# Minibinder mutants against an MSBL1 antitoxin

The target is an antitoxin from candidate division MSBL1.

Target sequence: MSETVERGGEIRKDPNICDGAPVVEGTRTRVLDIVIAFEHEGLSPDEIVDRYPQLDLGDVHSALSYYYKNVEEIKEALRKKDELWAEK

Starting minibinder: SELVRELEKLEGAVTKDNLEEIFKKLSSLIKRGEREGKSRGSKKLEKYAKSAQKRNKNYHKMFQSGEINEKTAVFPLQLAARVLARYAAQ

A model of the two together, with the target as the first chain:
């Protein structure tokens, strides 16, 4: 029935969107953006929904679940950006 | 600052074998961060510490329930300590 399809619930990788980074399906909002808002900026899931009107609460929780299940991938993405590891 | 030093020490001490201890120590240091934020008049530190405590407690429950485990919890705890230290250092 289905073709070769990504399996991340509402999280999708598409090479034409954010260079293939995991995004919330139907948006250009990266899982990494949500992780930064959650961990670095200290926003609650509700506050993240307020900031990103294209997301609902289920999307935020799906992104965080992806993060918890793919910690090494997200850690490497953070390291590459150097935004949370830098002391500048 | 003493809080910054303790948070940096905590970040370096996280292992897969000591996570329960780390959750508790981080909770204590977050409470200190909230008090220091109030004392210094730093709304950013105070607000961040309050949200960080909610996040740490929820993550602790997830660890205890098995929803996350020792393999997946190390980095998020290291990150939490580092970010709080950056707020406390400002």
């Amino acid at each position: 029935m289905s073709e070769t399809v990504e399996r991340g619930g509402e999280i999708r990788k598409d090479p034409n969107i954010c260079d293939g980074a995991p995004v919330v399906e139907g948006t250009r909002t990266r899982v990494l953006d949500i992780v930064i808002a959650f961990e670095h900026e200290g926003l609650s899931p509700d506050e993240i929904v307020d900031r990103y009107p294209q997301l609902d609460l289920g999307d935020v929780h799906s992104a965080l679940s992806y993060y918890y299940k793919n910690v090494e991938e997200i850690k490497e993405a953070l390291r590459k950006k150097d935004e949370l590891w830098a002391e500048k | 600052s003493e809080l910054v030093r303790e948070l940096e020490k905590l970040e370096g001490a996280v292992t897969k074998d000591n996570l329960e201890e780390i959750f508790k120590k981080l909770s204590s240091l977050i409470k200190r961060g909230e008090r220091e934020g109030k004392s210094r008049g730093s709304k950013k530190l105070e607000k961040y510490a309050k949200s960080a405590q909610k996040r740490n407690k929820n993550y602790h429950k997830m660890f205890q329930s098995g929803e996350i485990n020792e393999k997946t919890a190390v980095f998020p705890l290291q990150l939490a300590a580092r970010v709080l230290a950056r707020y406390a250092a400002q």

All structures and binding effects here are computed predictions, not measurements, and may be mistaken.

## Y59R

The first mutant brings a large predicted gain. In helix 3 of the binder, Tyr59 simply rests against the target's Tyr68. Arg59 keeps that contact, adds a hydrogen bond to the same residue and forms a salt bridge with the target's Glu39. Arginine probably suits this spot because its long stem can lie along an aromatic ring while its positive tip reaches a carboxylate. This mutant becomes the incumbent, the best design so far.

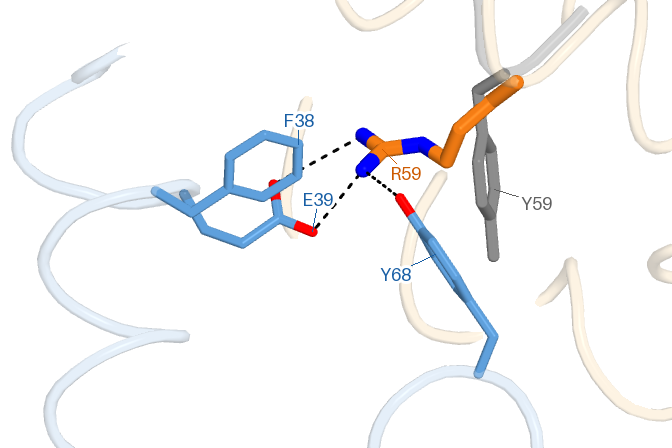
Y59R near the target's Phe38, Glu39 and Tyr68, with the old side chain in gray, the new one in orange and target residues in blue. These views use one predicted model apiece and draw its polar contacts as dashes; only those that persist from model to model count as bonds in the text.

## R59S

Serine at the same position is predicted to diminish binding sharply. Ser59 only grazes the target's Tyr68, and arginine's salt bridge and hydrogen bond both disappear. The side chain appears too short to span the gap, and a new contact between the binder's Pro76 and the target's Tyr67 does not compensate. Arg59 stays.

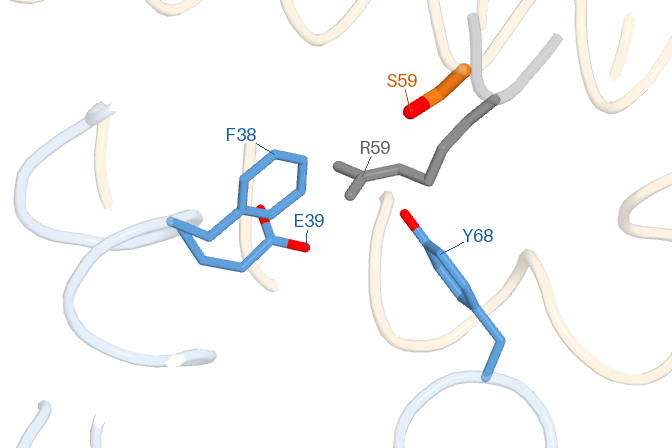
R59S beside the target's Phe38, Glu39 and Tyr68.

## I22M and R59Y

This pair is far inferior by the score and is dropped. Binder position 22, in helix 2, makes no lasting target contact with either side chain. The restored Tyr59 now touches the target's Phe38, Glu39 and Tyr68 and hydrogen-bonds to the latter two, but it cannot form a salt bridge. The binder's Pro76 also loses touch with Tyr68. Neutral hydrogen bonds seem a poor substitute for the charge pair, although I22M may share the blame.

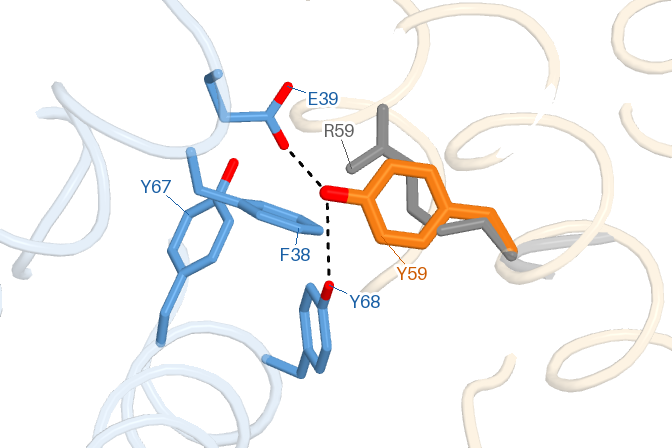
R59Y among the target's Phe38, Glu39, Tyr67 and Tyr68.

## P76H

The predicted effect is strongly negative. Pro76, in binder helix 4, nestles against the target's Tyr68 and Val71, whereas His76 holds no stable contact. A compact, nonpolar ring plausibly fits this hydrophobic patch better than a larger, polar one. The incumbent keeps its proline.

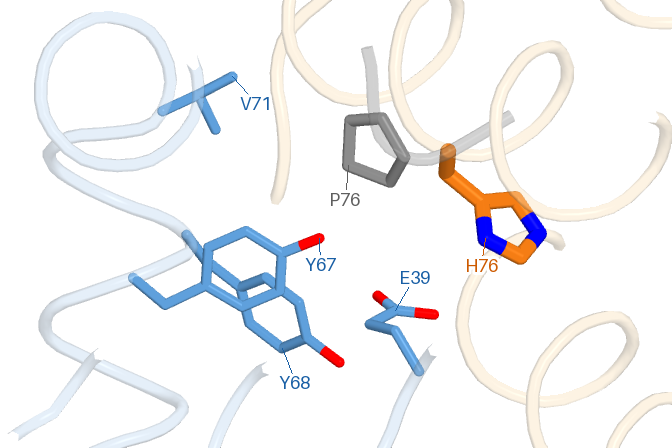
P76H with the target's Glu39, Tyr67, Tyr68 and Val71.

## T72E and V83I

Together, these helix 4 changes are expected to help. The binder's Thr72 only brushes the target's Tyr68 and Val71, while Glu72 lies against Tyr68 and Lys69 and forms a salt bridge with the lysine. The binder's Val83 touches the target's His40, and the slightly longer Ile83 reaches Glu39 as well. Binder Pro76 also picks up target Tyr67.

Added charge pairing and fuller packing are both reasonable explanations, but neither change is tested alone. Both join Arg59 in the new incumbent.

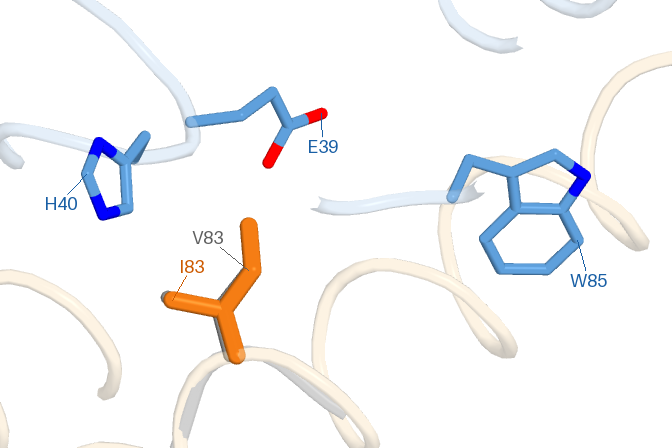
V83I near the target's Glu39, His40 and Trp85.

## P76W

Tryptophan gives a large predicted loss. The binder's Pro76 contacts the target's Tyr67, Tyr68 and Val71; Trp76 retains only Tyr68, and the pose shifts. Binder Ile68 parts from target Tyr68, binder Phe75 from target Leu78, and binder Ile83 from target Glu39. Taken with the histidine result, this suggests that the site has little room for a bulky ring. Pro76 remains.

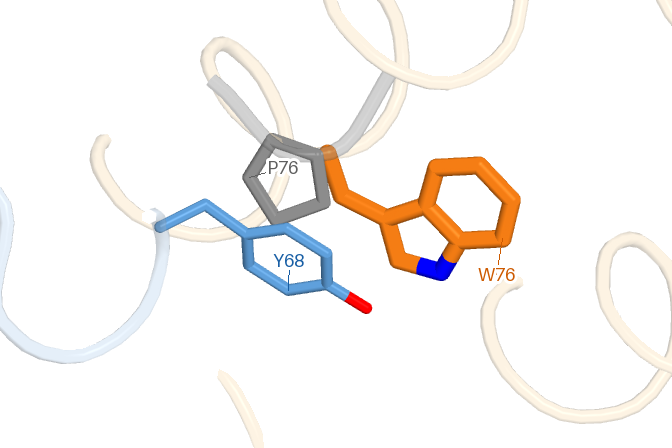
P76W by the target's Tyr68, with the old binder laid onto the new pose.

## R86A

Predicted binding is essentially unchanged. Neither arginine nor alanine at this helix 4 position of the binder engages the target consistently, so shortening the side chain and removing its charge has little to disturb. The incumbent retains Arg86.

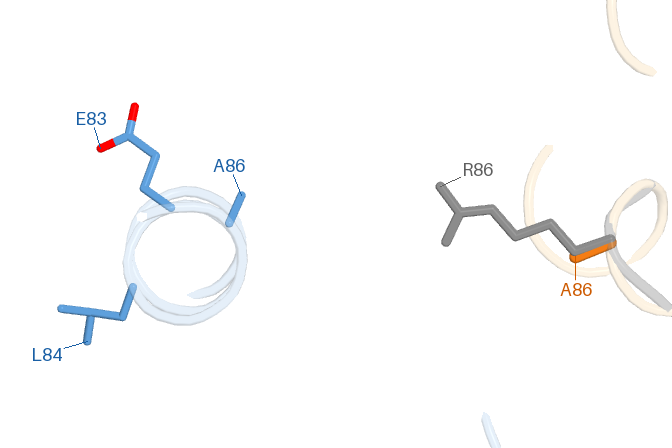
The binder's R86A change near the target's Glu83, Leu84 and Ala86.

## L79P and I83N

This mutant is expected to hurt binding badly and is set aside. The binder's Leu79 leans on the target's Glu39, a contact Pro79 lacks. Asn83 trades isoleucine's packing against the target's Glu39 and His40 for a hydrogen bond to the Glu39 backbone. Binder Arg55 also stops packing against Glu39, and binder Pro76 leaves target Val71. Proline within helix 4 may distort it, and asparagine offers less nonpolar surface, but the two effects cannot be separated.

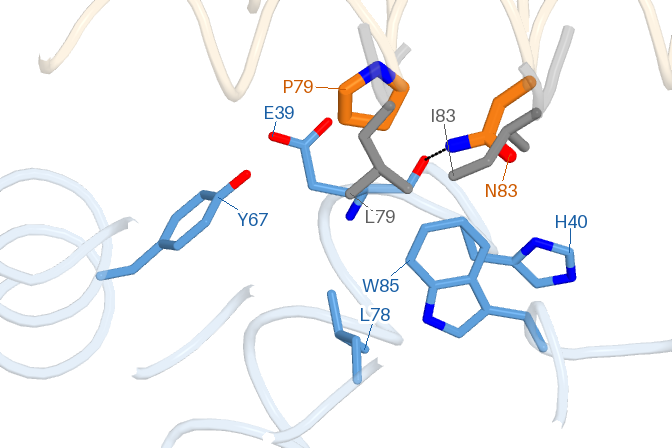
L79P and I83N facing the target's Glu39, His40, Tyr67, Leu78 and Trp85.

## R59H and E72T

A steep predicted loss follows these two changes. The binder's His59 still touches and hydrogen-bonds to the target's Tyr68, but has no salt bridge to Glu39. Binder Thr72 sits against the target's Val71, giving up glutamate's contact with Tyr68 and its salt bridge to Lys69. Binder Pro76 loses target Tyr67. Removing both charge pairs is a likely cause, with the share of each unknown. Arg59 and Glu72 are kept.

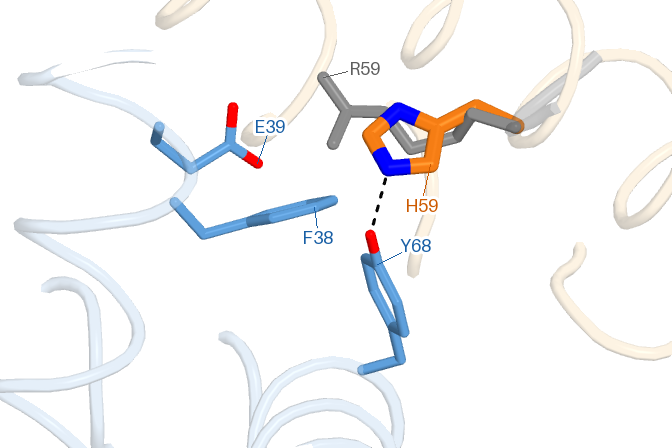
R59H alongside the target's Phe38, Glu39 and Tyr68.

## Y48F and I68E

By the score, this mutant falls far below the incumbent, which stands. No reliable binding pose emerges, so only the old contacts can be read. Tyr48, in binder helix 3, hydrogen-bonds to the backbone of the target's Glu39 and lies over Glu41 and Gly42; phenylalanine has no hydroxyl for such a bond. The binder's loop residue Ile68 covers the target's Tyr68, where glutamate would put a charge in place of a nonpolar contact. Either change could be responsible.

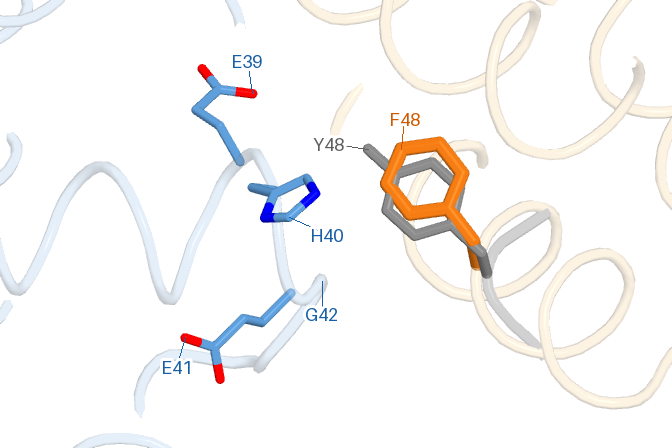
Y48F laid onto the earlier design's pose, near the target's Glu39, His40, Glu41 and Gly42.

## M62E and I68W

The predicted effect of this combination is heavily negative. The binder's Met62, in helix 3, and Ile68 both press against the target's Tyr68, and neither Glu62 nor Trp68 maintains any target contact. The pose moves, with binder Tyr48 losing target Glu41 and Gly42, and binder Ser51 losing Gly42. Added charge, added bulk or both may spoil the fit around Tyr68. Neither change is adopted.

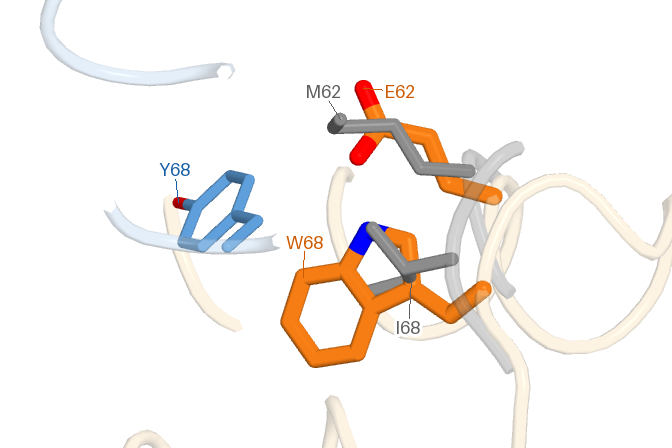
M62E and I68W around the target's Tyr68.

## M62K

This single change is predicted to weaken binding greatly. Met62 gives the binder a flexible, nonpolar contact with the target's Tyr68; with Lys62, the complex cannot be modelled with confidence. Lysine is similarly long and flexible, so its charge is the likelier problem. That reading also fits the preceding mutant, which has the opposite charge here. The methionine stays.

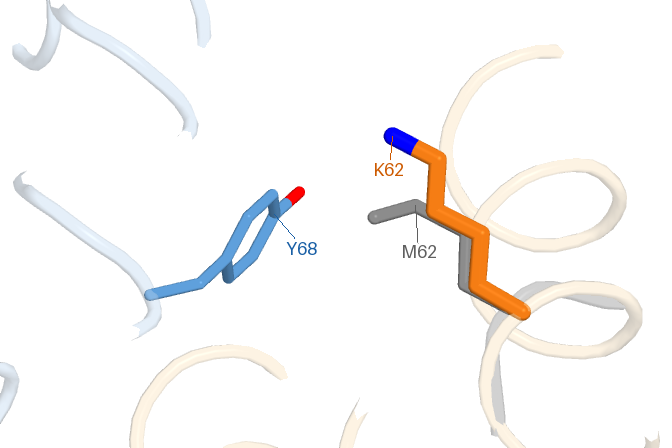
M62K laid onto the earlier design's pose, beside the target's Tyr68.

## R59H and Q78E

The outcome is a large predicted loss, and the incumbent holds. The binder's His59 preserves the packing and hydrogen bond with the target's Tyr68 but lacks the Glu39 salt bridge. In binder helix 4, Gln78 has no persistent target contact, and Glu78 merely skims the target's Lys75. Binder Pro76 loses target Tyr67. The shorter, mostly neutral histidine is the main suspect, though it is not isolated.

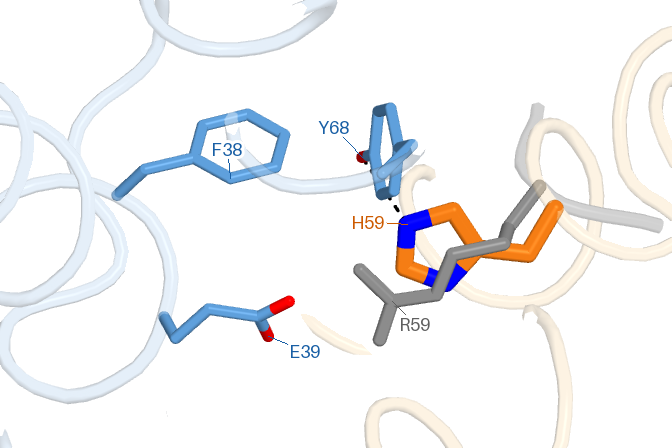
R59H next to the target's Phe38, Glu39 and Tyr68.

## I83Y

Tyrosine yields neither a predicted gain nor a loss. Like Ile83, the binder's Tyr83 rests against the target's Glu39 and His40, and binder Leu79 gains a contact with target Leu78. This position evidently has room for an aromatic ring, but the extra size brings no clear benefit, so Ile83 is retained.

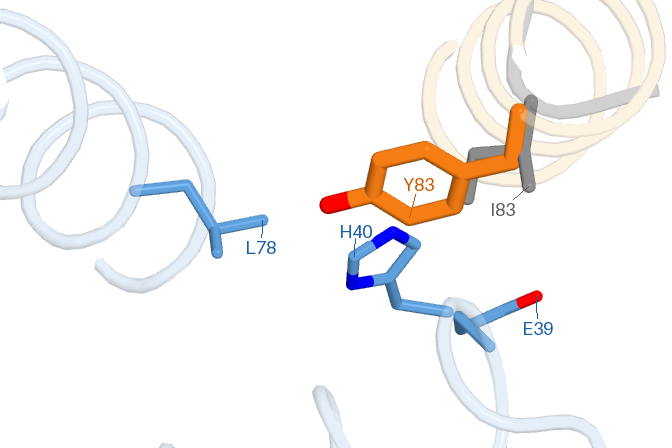
I83Y with the target's Glu39, His40 and Leu78.

## R59H and I83T

These changes are predicted to diminish binding substantially and are not kept. The binder's His59 still lies against the target's Tyr68, but both the hydrogen bond and the Glu39 salt bridge are gone. The smaller, more polar Thr83 touches the target's Leu84 instead of Glu39 and His40. Both changes thus withdraw contacts from Glu39, which may explain the result without showing which matters more.

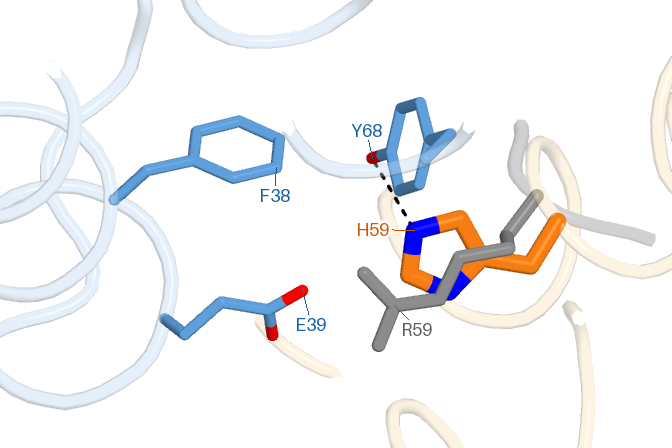
R59H close to the target's Phe38, Glu39 and Tyr68.

## Y48W

The predicted effect is neutral. The binder's Trp48 gives up tyrosine's packing against the target's Glu41 and Gly42, but hydrogen-bonds to the backbone of Glu39 and His40. Tryptophan, like tyrosine and unlike phenylalanine, has a side-chain hydrogen-bond donor, which may be why it is tolerated. The incumbent keeps Tyr48.

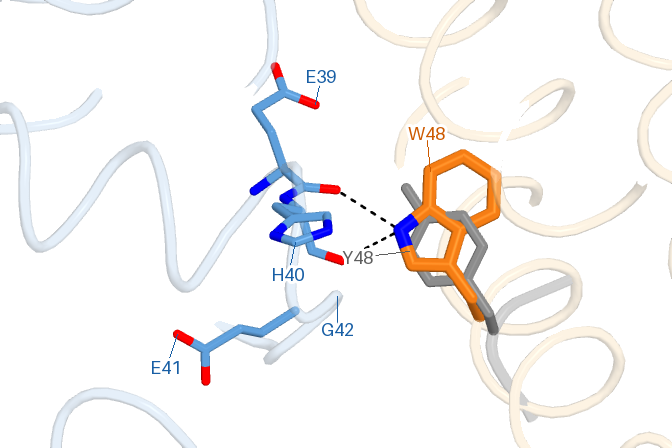
Y48W near the target's Glu39, His40, Glu41 and Gly42.

## R35K

This mutant is about level with the incumbent by the score. The change preserves a positive charge in binder helix 2, where neither side chain has a sustained contact with the target. Elsewhere, binder Ile83 gains a contact with target Leu84, to no evident advantage. Arg35 remains.

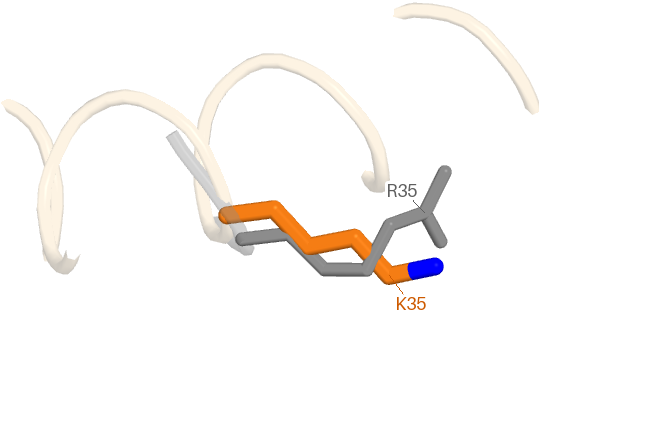
The binder's R35K change, with no target residue close enough to draw.

## I83L

Leucine is expected neither to help nor to hurt. The binder's Leu83 meets the target's Glu39 and His40 just as Ile83 does, although binder Pro76 loses target Tyr67. With the tyrosine result, this suggests that a sizeable nonpolar surface matters more here than its exact shape. Ile83 stays.

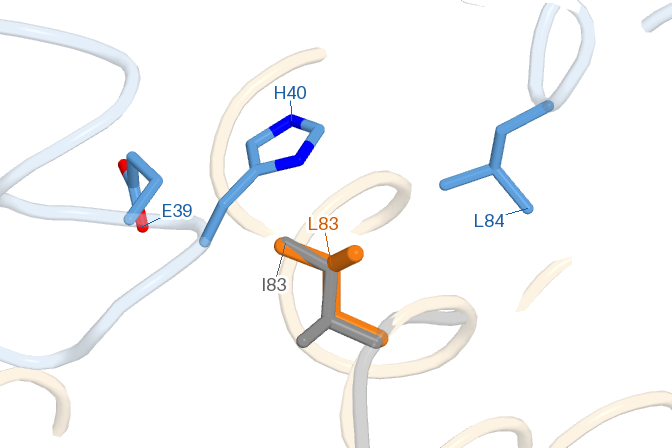
I83L beside the target's Glu39, His40 and Leu84.

## K71I

Predicted binding hardly moves. Binder position 71, in helix 4, makes only glancing contact with the target's Val71 as either lysine or isoleucine, so it seems too peripheral for added hydrophobicity to pay. New contacts of binder Glu11 with target Trp85 and binder Ile83 with target Leu84 make no apparent difference. Lys71 is kept.

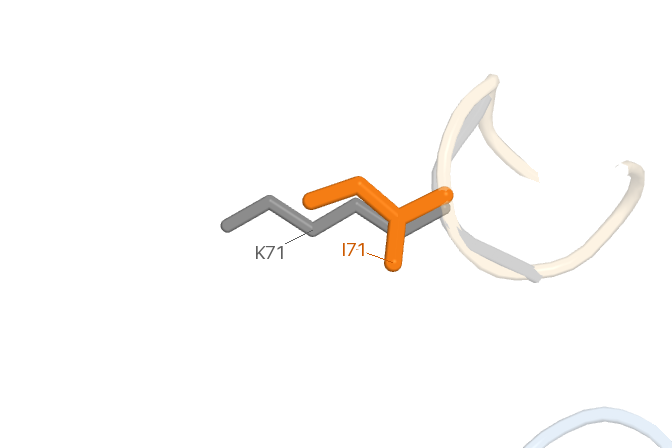
The binder's K71I change, with no target residue near enough to show.

## The resulting design

The best design carries Y59R, T72E and V83I. It is far superior to the start by the score, and its interface is modelled with confidence.

Final minibinder: SELVRELEKLEGAVTKDNLEEIFKKLSSLIKRGEREGKSRGSKKLEKYAKSAQKRNKNRHKMFQSGEINEKEAVFPLQLAARILARYAAQ

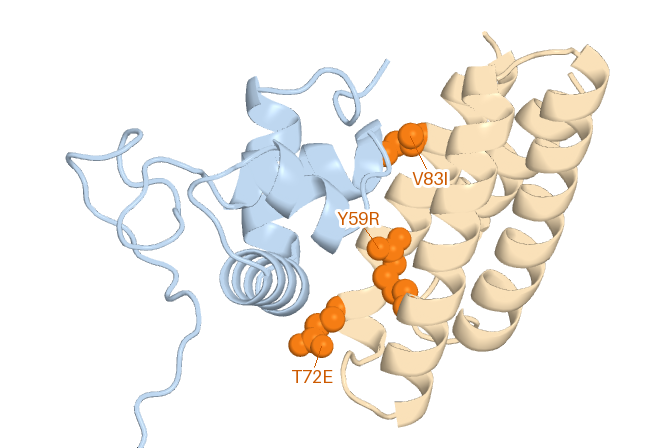
The whole final complex, with the target in pale blue, the binder in pale orange and the side chains changed by Y59R, T72E and V83I as orange spheres.

## What this target wants

The predictions favor a binder that uses helices 3 and 4 to engage two target patches, Phe38 to Gly42 and Tyr67 to Leu78. The clearest preference is for arginine at binder position 59, which links them by pairing with the target's Glu39 while contacting Tyr68. Every mutant without it fares much worse than a design with it. Binder Arg55 also pairs with Glu39, and Glu72 with the target's Lys69, although Arg55 is never varied and the predicted benefit of Glu72 is seen only together with Ile83.

Around the target's Tyr68, the predictions favor nonpolar binder residues of modest size: Met62, Pro76 and, on less direct evidence, Ile68. Near the target's Glu39 and His40, binder position 83 accepts isoleucine, leucine or tyrosine, and position 48 accepts tyrosine or tryptophan, both able to hydrogen-bond to the target's backbone. Binder Ser51, Glu67, Phe75, Leu79 and Tyr87 also contact the target, but none is changed alone.

The predictions argue against charge at binder position 62 and bulky rings at 76. Phenylalanine at 48, glutamate or tryptophan at 68, proline at 79 and small polar residues at 83 also warrant caution, though each appears only in a double mutant. The changes tried at peripheral positions 35, 71 and 86 leave predicted binding about where it is.